Tuning a nanobody against acyl carrier protein

The target is acyl carrier protein from Bacillota: MLAKLKEIIASIMKIDVSGITEASRLKEDLKADSLDKINMLMALEEAYDIEMDEDEALAFKTVGDVVEYLAKEL

The starting nanobody, numbered sequentially rather than by an antibody scheme, is: QVQLVESGGGLVQAGDSLTLSCAASGRTDNVKAVGWFRQHPGKEREFVASIRVKNDRTYYADSVKGRFTISRDDVKNMVYLQMNSLKPEDTAVYYCAALELLLTGGTLYSYDYWGQGTQVTVSS

Predicted complex (target, then binder):
């Protein structure tokens, strides 16, 4: 799950994801702005064939938050 | 291959309204979102608004919330930006952009398509 999530982050944000952990902060460590988070939401929906709410996605603070959300939905 | 053509730009007075249109053509099956960006003279392009094709959910930059509205017409393959209460600070070239996402062989491919831009000038 984390490995696939890192591929999605790399594709959308064009960054080196090799150092990303579940503790990594989306805003502070990855420098994701609101548009980056919305783009990642859309990519996650495509990759996992799920439906996500923008307000929930914008509230995620760490990569671990995303992993926990996906674990519940999948 | 997605082609985007913006229209509707022009010169207006502060406080006026203006509607921009974006016509999409070509293969749009995998377009997941369409948005508007703008570029002020000498500055980087900045996000204005976007709309998701799947559910028509919208997102706006803080600087335009409450004044601008993005919408789309799926039958006509059109996306609109209604700009109300225009300010001189809104003066920029406005670009329509589309995000295409393809998942093939477990790999996600992301493609951005851009129009040529349309000038909006707001005089005080």
């Amino acid at each position: 799950m984390l490995a696939k999530l890192k591929e999605i982050i790399a594709s959308i944000m064009k960054i080196d994801v090799s150092g990303i952990t579940e503790a990594s902060r989306l805003k502070e460590d990855l420098k994701a702005d609101s548009l980056d988070k919305i783009n990642m939401l859309m990519a996650l929906e495509e990759a996992y064939d799920i439906e996500m709410d923008e307000d929930e996605a914008l509230a995620f603070k760490t990569v671990g938050d995303v992993v926990e959300y996906l674990a519940k939905e999948l | 291959q997605v082609q985007l053509v913006e229209s509707g730009g022009g010169l207006v007075q502060a406080g006026d309204s203006l509607t921009l249109s974006c016509a999409a053509s070509g293969r749009t099956d995998n377009v997941k979102a369409v948005g508007w960006f703008r570029q002020h003279p000498g500055k980087e392009r900045e996000f204005v608004a976007s709309i998701r094709v799947k559910n028509d959910r919208t997102y706006y930059a803080d600087s335009v919330k409450g004044r601008f509205t993005i919408s789309r017409d799926d039958v006509k393959n059109m996306v609109y930006l209604q700009m109300n209460s225009l300010k001189p600070e809104d003066t920029a070239v406005y670009y329509c952009a589309a995000l295409e996402l393809l998942l093939t062989g477990g790999t996600l491919y992301s493609y951005d398509y851009w129009g040529q831009g349309t000038q909006v000038t707001v005089s005080s």

Every structure and outcome here comes from computed predictions of the interface, not from measurement.

Q: What does K54->R + D112->Y do to the starting nanobody?

A: Predicted binding is stronger. In the binder's CDR2 loop, K54 only grazes target E45, I50 and E51, and arginine is similarly loose beside E45, E51 and M52. In CDR3, D112 has no steady partner, whereas tyrosine hydrogen bonds to target N39. Elsewhere, binder Y59 gains a hydrogen bond to target E54, and binder L108 loses its backbone hydrogen bond to target S11. Tyrosine's longer reach may help, but the two mutations cannot be credited separately. Both enter the template, the best design so far, on which each step builds.

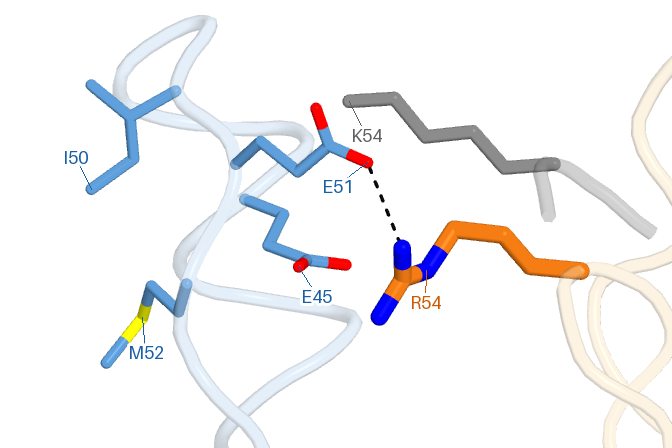
K54->R is shown near target E45, I50, E51 and M52, with the old side chain gray, the new one orange and the target's residues blue. Each close-up shows one of several predicted models, with close polar atoms joined by dashes; some don't hold up in repeat predictions, and the text doesn't count them.

Q: How does the template respond to L101->A in CDR3?

A: The mutation is computed to be strongly unfavorable. Binder L101 rests against target M42, a natural pairing of two nonpolar side chains. The alanine variant cannot be placed reliably on the target, so its contacts are unknown, but a lone methyl group is probably too short to cover the methionine. The template keeps L101.

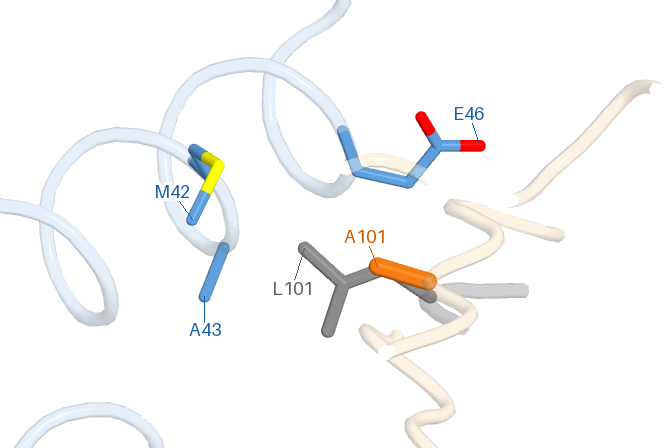
L101->A is laid onto the template's pose, beside target M42, A43 and E46.

Q: What about N55->Y + L101->H, in CDR2 and CDR3?

A: Predicted binding is weaker. In the template, binder N55 hydrogen bonds to target E54 while L101 covers target M42, and the variant yields no trustworthy arrangement to compare. A polar histidine may suit methionine poorly, and tyrosine may be too bulky to replace asparagine. Either could be responsible, and neither is kept.

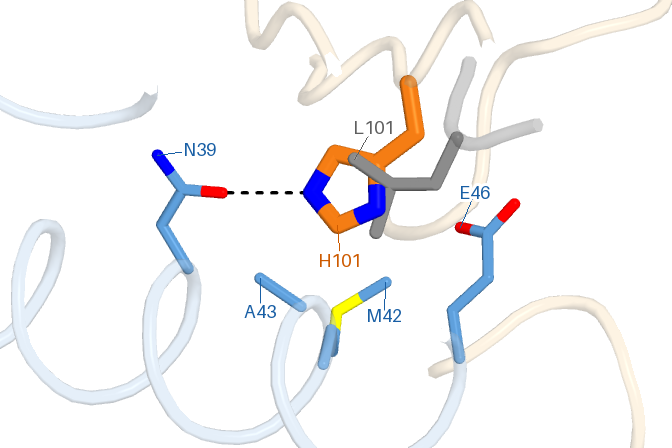
L101->H is shown with target N39, M42, A43 and E46.

Q: What happens when R54->E reverses a charge in CDR2?

A: Predicted binding becomes much weaker. Binder R54 makes only glancing contact with target E45, E51 and M52, and the glutamate variant has no dependable pose. Two of those neighbors are acidic, so charge repulsion is a likely cause. Because charges act at a distance, even a lightly touching residue can matter. R54 stays.

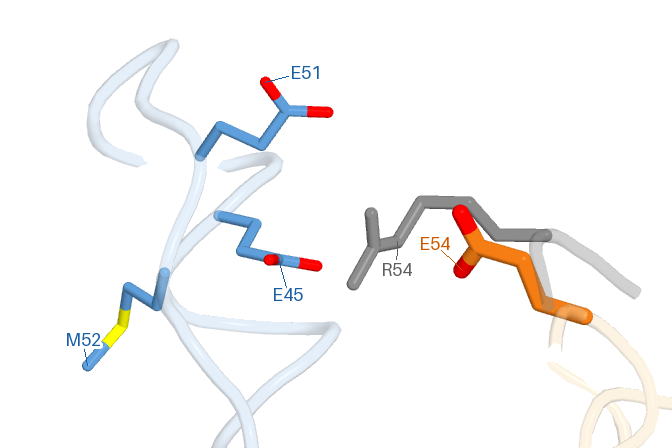
Binder mutation R54->E is shown near target E45, E51 and M52.

Q: How does R57->H + S110->Q compare with the template?

A: Predicted binding is essentially unchanged. In CDR2, R57 lies against target E54 and forms salt bridges with E54 and D55. Histidine keeps the packing and hydrogen bonds to E54, without the bridges. In CDR3, S110 skims target S11, while glutamine reaches target I12. Binder L99 also loses its contact with target N39. Gains and losses may cancel, or each may be minor. The template stays as it is.

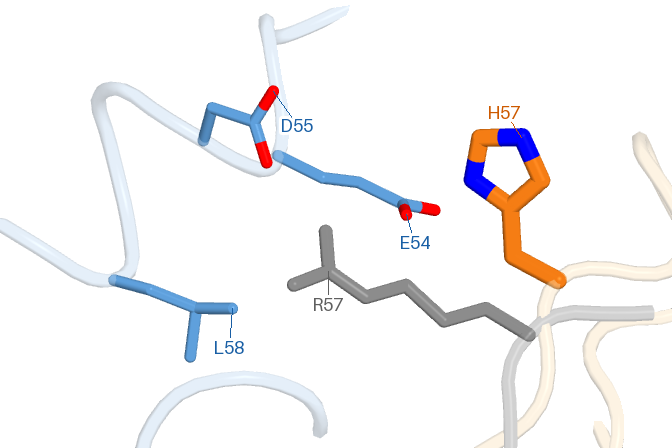
R57->H is shown with target E54, D55 and L58.

Q: What does N55->R, another positive charge in CDR2, do?

A: It is computed to be unfavorable. In place of asparagine's hydrogen bond to target E54, arginine forms salt bridges with target E51 and E54 and a hydrogen bond to the backbone of target M52. Binder R52 gains packing against target E54, but binder Y59 loses its hydrogen bond there. These richer contacts do not explain the result, though crowding another arginine among binder R52, R54 and R57 might carry a cost. N55 is retained.

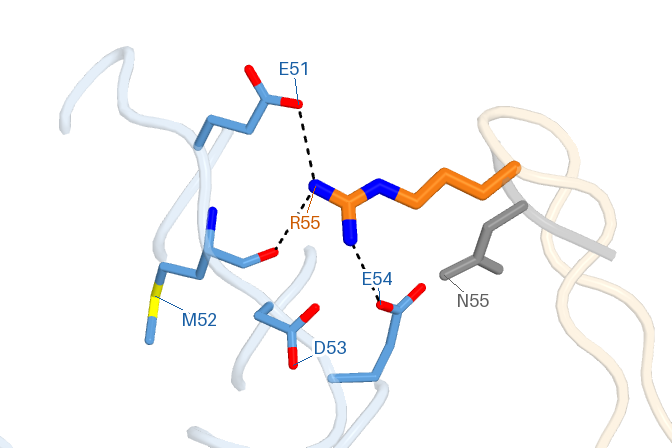
N55->R is shown beside target E51, M52, D53 and E54.

Q: How does R52->K, which preserves the charge in CDR2, fare?

A: Predicted binding is weaker with lysine. Binder R52 lies against target M42 while forming salt bridges to both E45 and E54, and the lysine variant's placement is uncertain. Arginine's flat, branched tip can engage several partners at once, which lysine's single amino group probably cannot match. Charge alone seems insufficient, and the template keeps R52.

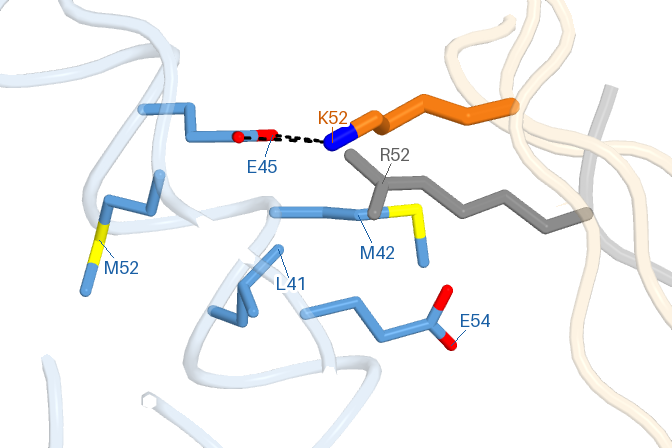
R52->K is shown among target L41, M42, E45, M52 and E54.

Q: What comes of the combination R52->K + L101->Y?

A: This pair is computed to be strongly unfavorable and is dropped. Both original residues touch target M42, with R52 also bridging target E45 and E54, and no reliable pose emerges once they are replaced. The loss exceeds that from R52->K alone, which suggests that tyrosine adds a penalty, perhaps because its ring fits poorly where leucine sits.

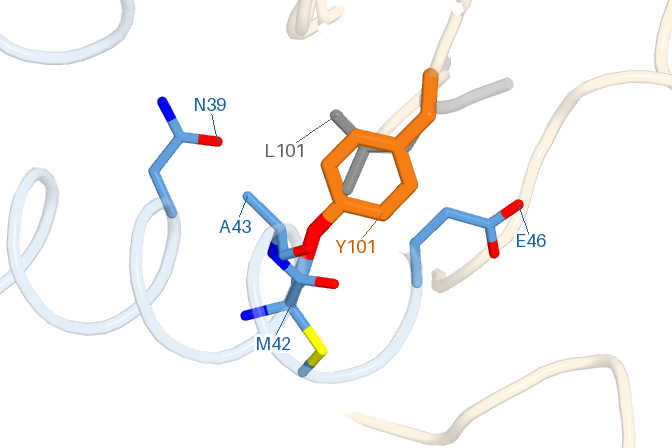
L101->Y is shown with target N39, M42, A43 and E46.

Q: What is the effect of L99->F in CDR3?

A: The mutation is computed to be favorable. Leucine contacts target N39, and phenylalanine keeps that contact while extending to target M42. Binder L101 also gains contact with target E46. The broader ring plausibly covers more of the helix around the methionine. F99 joins the template.

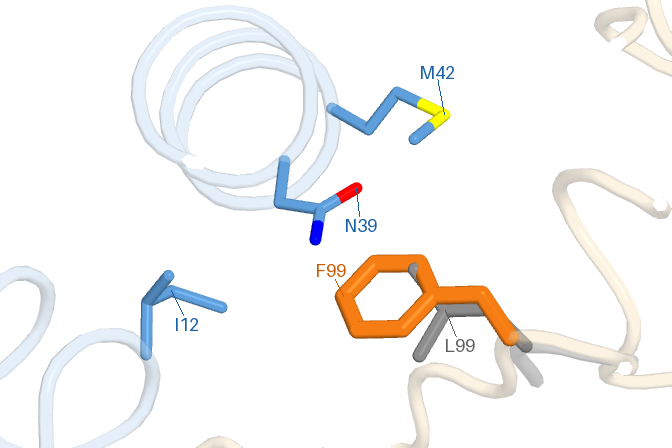
L99->F is shown near target I12, N39 and M42.

Q: And L103->Y, farther along the same loop?

A: Predicted binding is stronger. L103 only brushes target E46 and A47. Tyrosine settles against both, reaches target K4, and makes a backbone hydrogen bond to E46. Meanwhile binder L108 trades contact with target E46 for the nonpolar I12. A large ring with a polar tip seems well suited to this partly charged surface, and may help seat the loop. Y103 is carried forward.

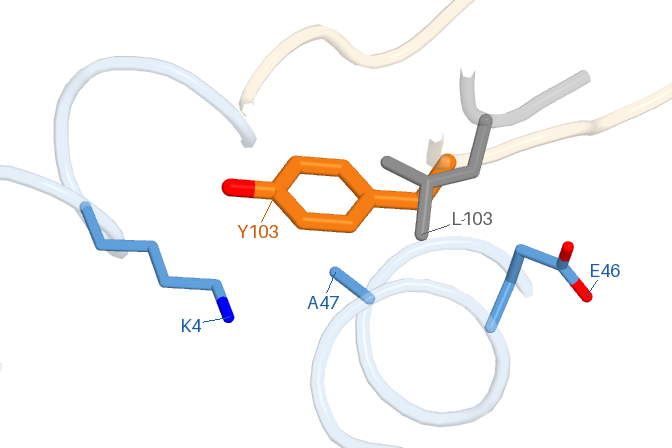
L103->Y is shown with target K4, E46 and A47.

Q: With F99 and Y103 in place, what does R52->T do?

A: Predicted binding is far weaker. In this template, R52 presses against target M42 and E54 and forms salt bridges with E45 and E54. Threonine retains only a faint touch on M42. Short and uncharged, it apparently can neither reach nor complement the acidic pair, so R52 remains.

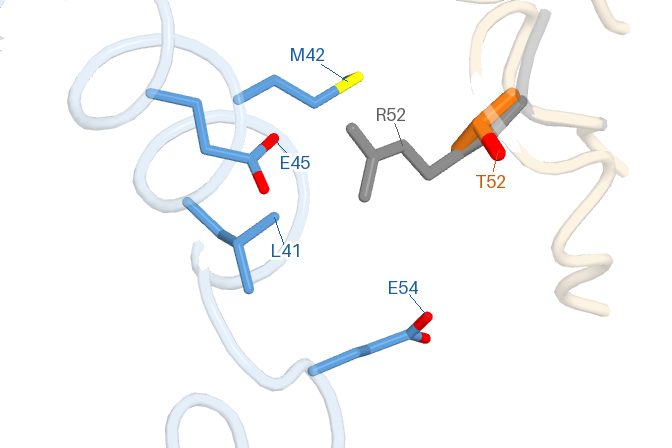
R52->T is shown beside target L41, M42, E45 and E54.

Q: How does R54->L + R57->P in CDR2 turn out?

A: The step is computed to be unfavorable. By now binder R54 forms a salt bridge with target E45 and leans on E51, whereas leucine merely grazes E51. Proline keeps R57's packing against target E54 but loses the bridges to E54 and D55. Target E54 also loses its packing with binder R52 and its hydrogen bond with binder N55, although binder S110 gains hydrogen bonds to target S11. Lost charge pairing is a plausible cause, as is proline's constraint on the backbone. Neither mutation is adopted.

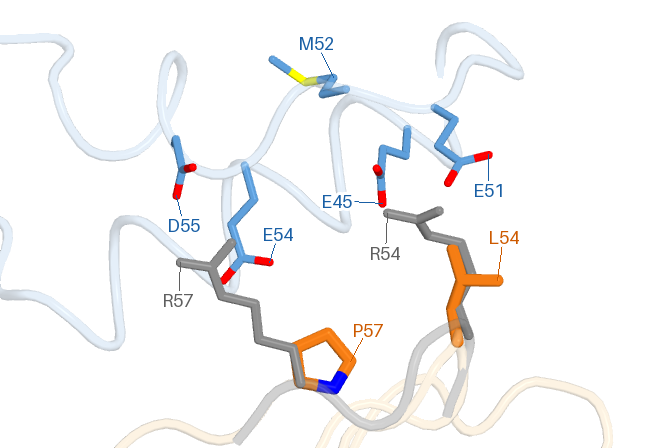
R54->L + R57->P is shown with target E45, E51, M52, E54 and D55.

Q: What follows from F99->M + Y103->L in CDR3?

A: Much weaker binding is predicted. Methionine touches the same target residues as phenylalanine, N39 and M42. Leucine at 103 returns to skimming target E46 and A47, giving up the K4 contact and the backbone hydrogen bond, and binder L108 loses target I12. Undoing the earlier tyrosine mutation probably contributes, but methionine's share cannot be isolated. The template is unchanged.

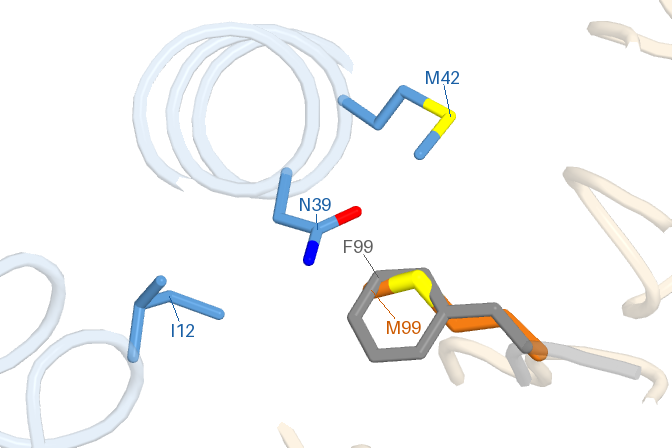
F99->M is shown near target I12, N39 and M42.

Q: What does Y103->I do by itself?

A: It is computed to be strongly unfavorable. Isoleucine still sits against target E46 and A47, but lacks tyrosine's contact with K4 and the backbone hydrogen bond to E46. Binder N55 loses its hydrogen bond to target E54, and binder L108 again leaves target I12. With leucine and isoleucine both trailing tyrosine, nonpolar bulk alone appears inadequate here. Y103 stays.

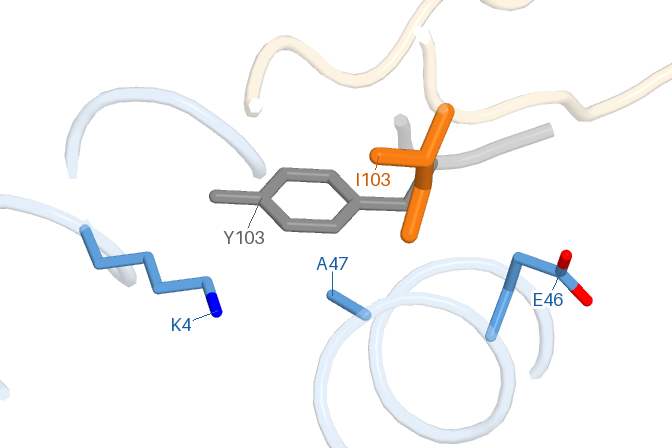
Y103->I is shown with target K4, E46 and A47.

Q: How does the template take R52->L + F99->L?

A: Predicted binding is far weaker, and the pair is discarded. The variant cannot be positioned with confidence. Leucine at 52 has no charge to replace the salt bridges to target E45 and E54, and leucine at 99 removes the ring that spans target N39 and M42. Earlier steps suggest that both mutations cost something, in unknown proportions.

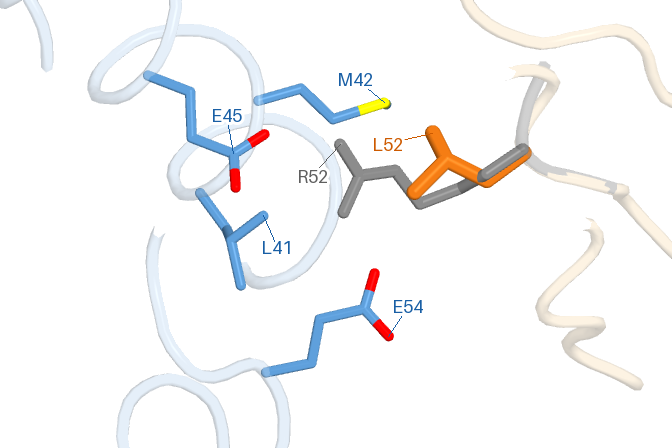
R52->L is laid onto the template's pose, beside target L41, M42, E45 and E54.

Q: What happens with R52->H, which puts a polar ring in CDR2?

A: Histidine is computed to be strongly unfavorable. It preserves contact with target M42 but loses the packing against target E54 and the salt bridges to E45 and E54. Being shorter than arginine and mostly neutral, it probably serves only the nonpolar part of this site. The template keeps R52.

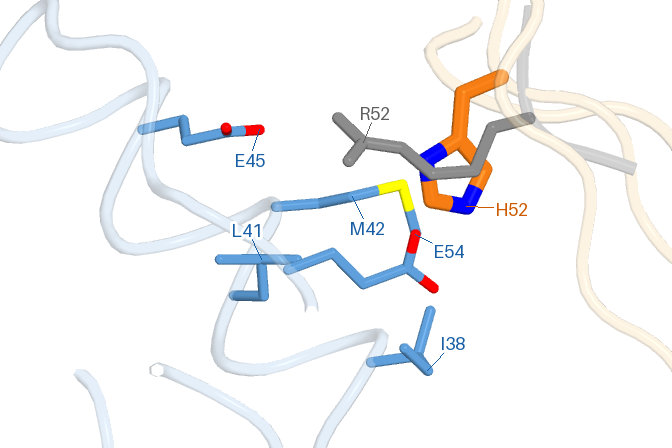
R52->H is shown among target I38, L41, M42, E45 and E54.

The best design overall carries K54->R + L99->F + L103->Y + D112->Y. Its predicted binding is much stronger than the starting nanobody's, with moderate confidence in the modelled interface.

Its sequence is: QVQLVESGGGLVQAGDSLTLSCAASGRTDNVKAVGWFRQHPGKEREFVASIRVRNDRTYYADSVKGRFTISRDDVKNMVYLQMNSLKPEDTAVYYCAAFELLYTGGTLYSYYYWGQGTQVTVSS

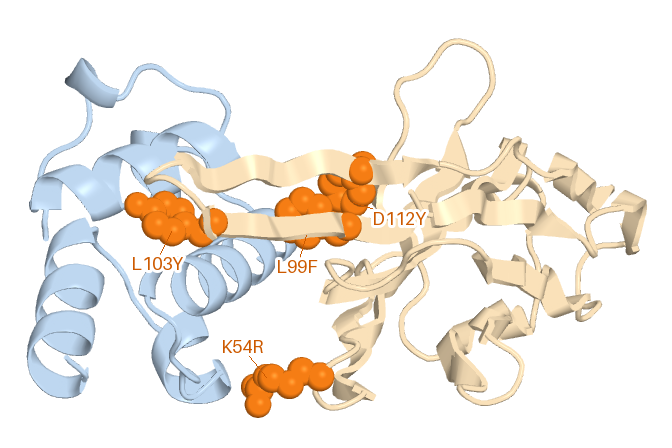
The final complex is shown with the target pale blue, the binder pale orange and the side chains that differ from the start as orange spheres.

Against this target, the predictions favor a binder that covers the helical surface around target M42 and meets the neighboring acidic patch with well-placed positive charge. In CDR2, arginine at 52 is the clearest preference, touching target M42 while bridging E45 and E54. Binder R54 and R57 pair with target E45, E54 and D55, although histidine at 57 is tolerated alongside S110->Q. Neutral binder N55 and Y59 add hydrogen bonds to target E54.

In CDR3, the predictions favor phenylalanine at 99 over target N39 and M42, leucine at 101 against target M42 and A43, and tyrosine at 103 across target K4, E46 and A47. Binder Y112 bonds to target N39, though its benefit is never isolated. Other modelled contacts go untested by mutation: binder K32 with target E46, binder A33 with target M42, binder F37 and F47 with target L35, and binder L108 with target I8, I12 and A43.

The predictions argue against replacing binder R52, even with lysine, and against glutamate at 54, arginine at 55, alanine at 101, and leucine or isoleucine at 103. Rings at 101 and the pair R54->L + R57->P also look unfavorable, on the less direct evidence of combined mutations.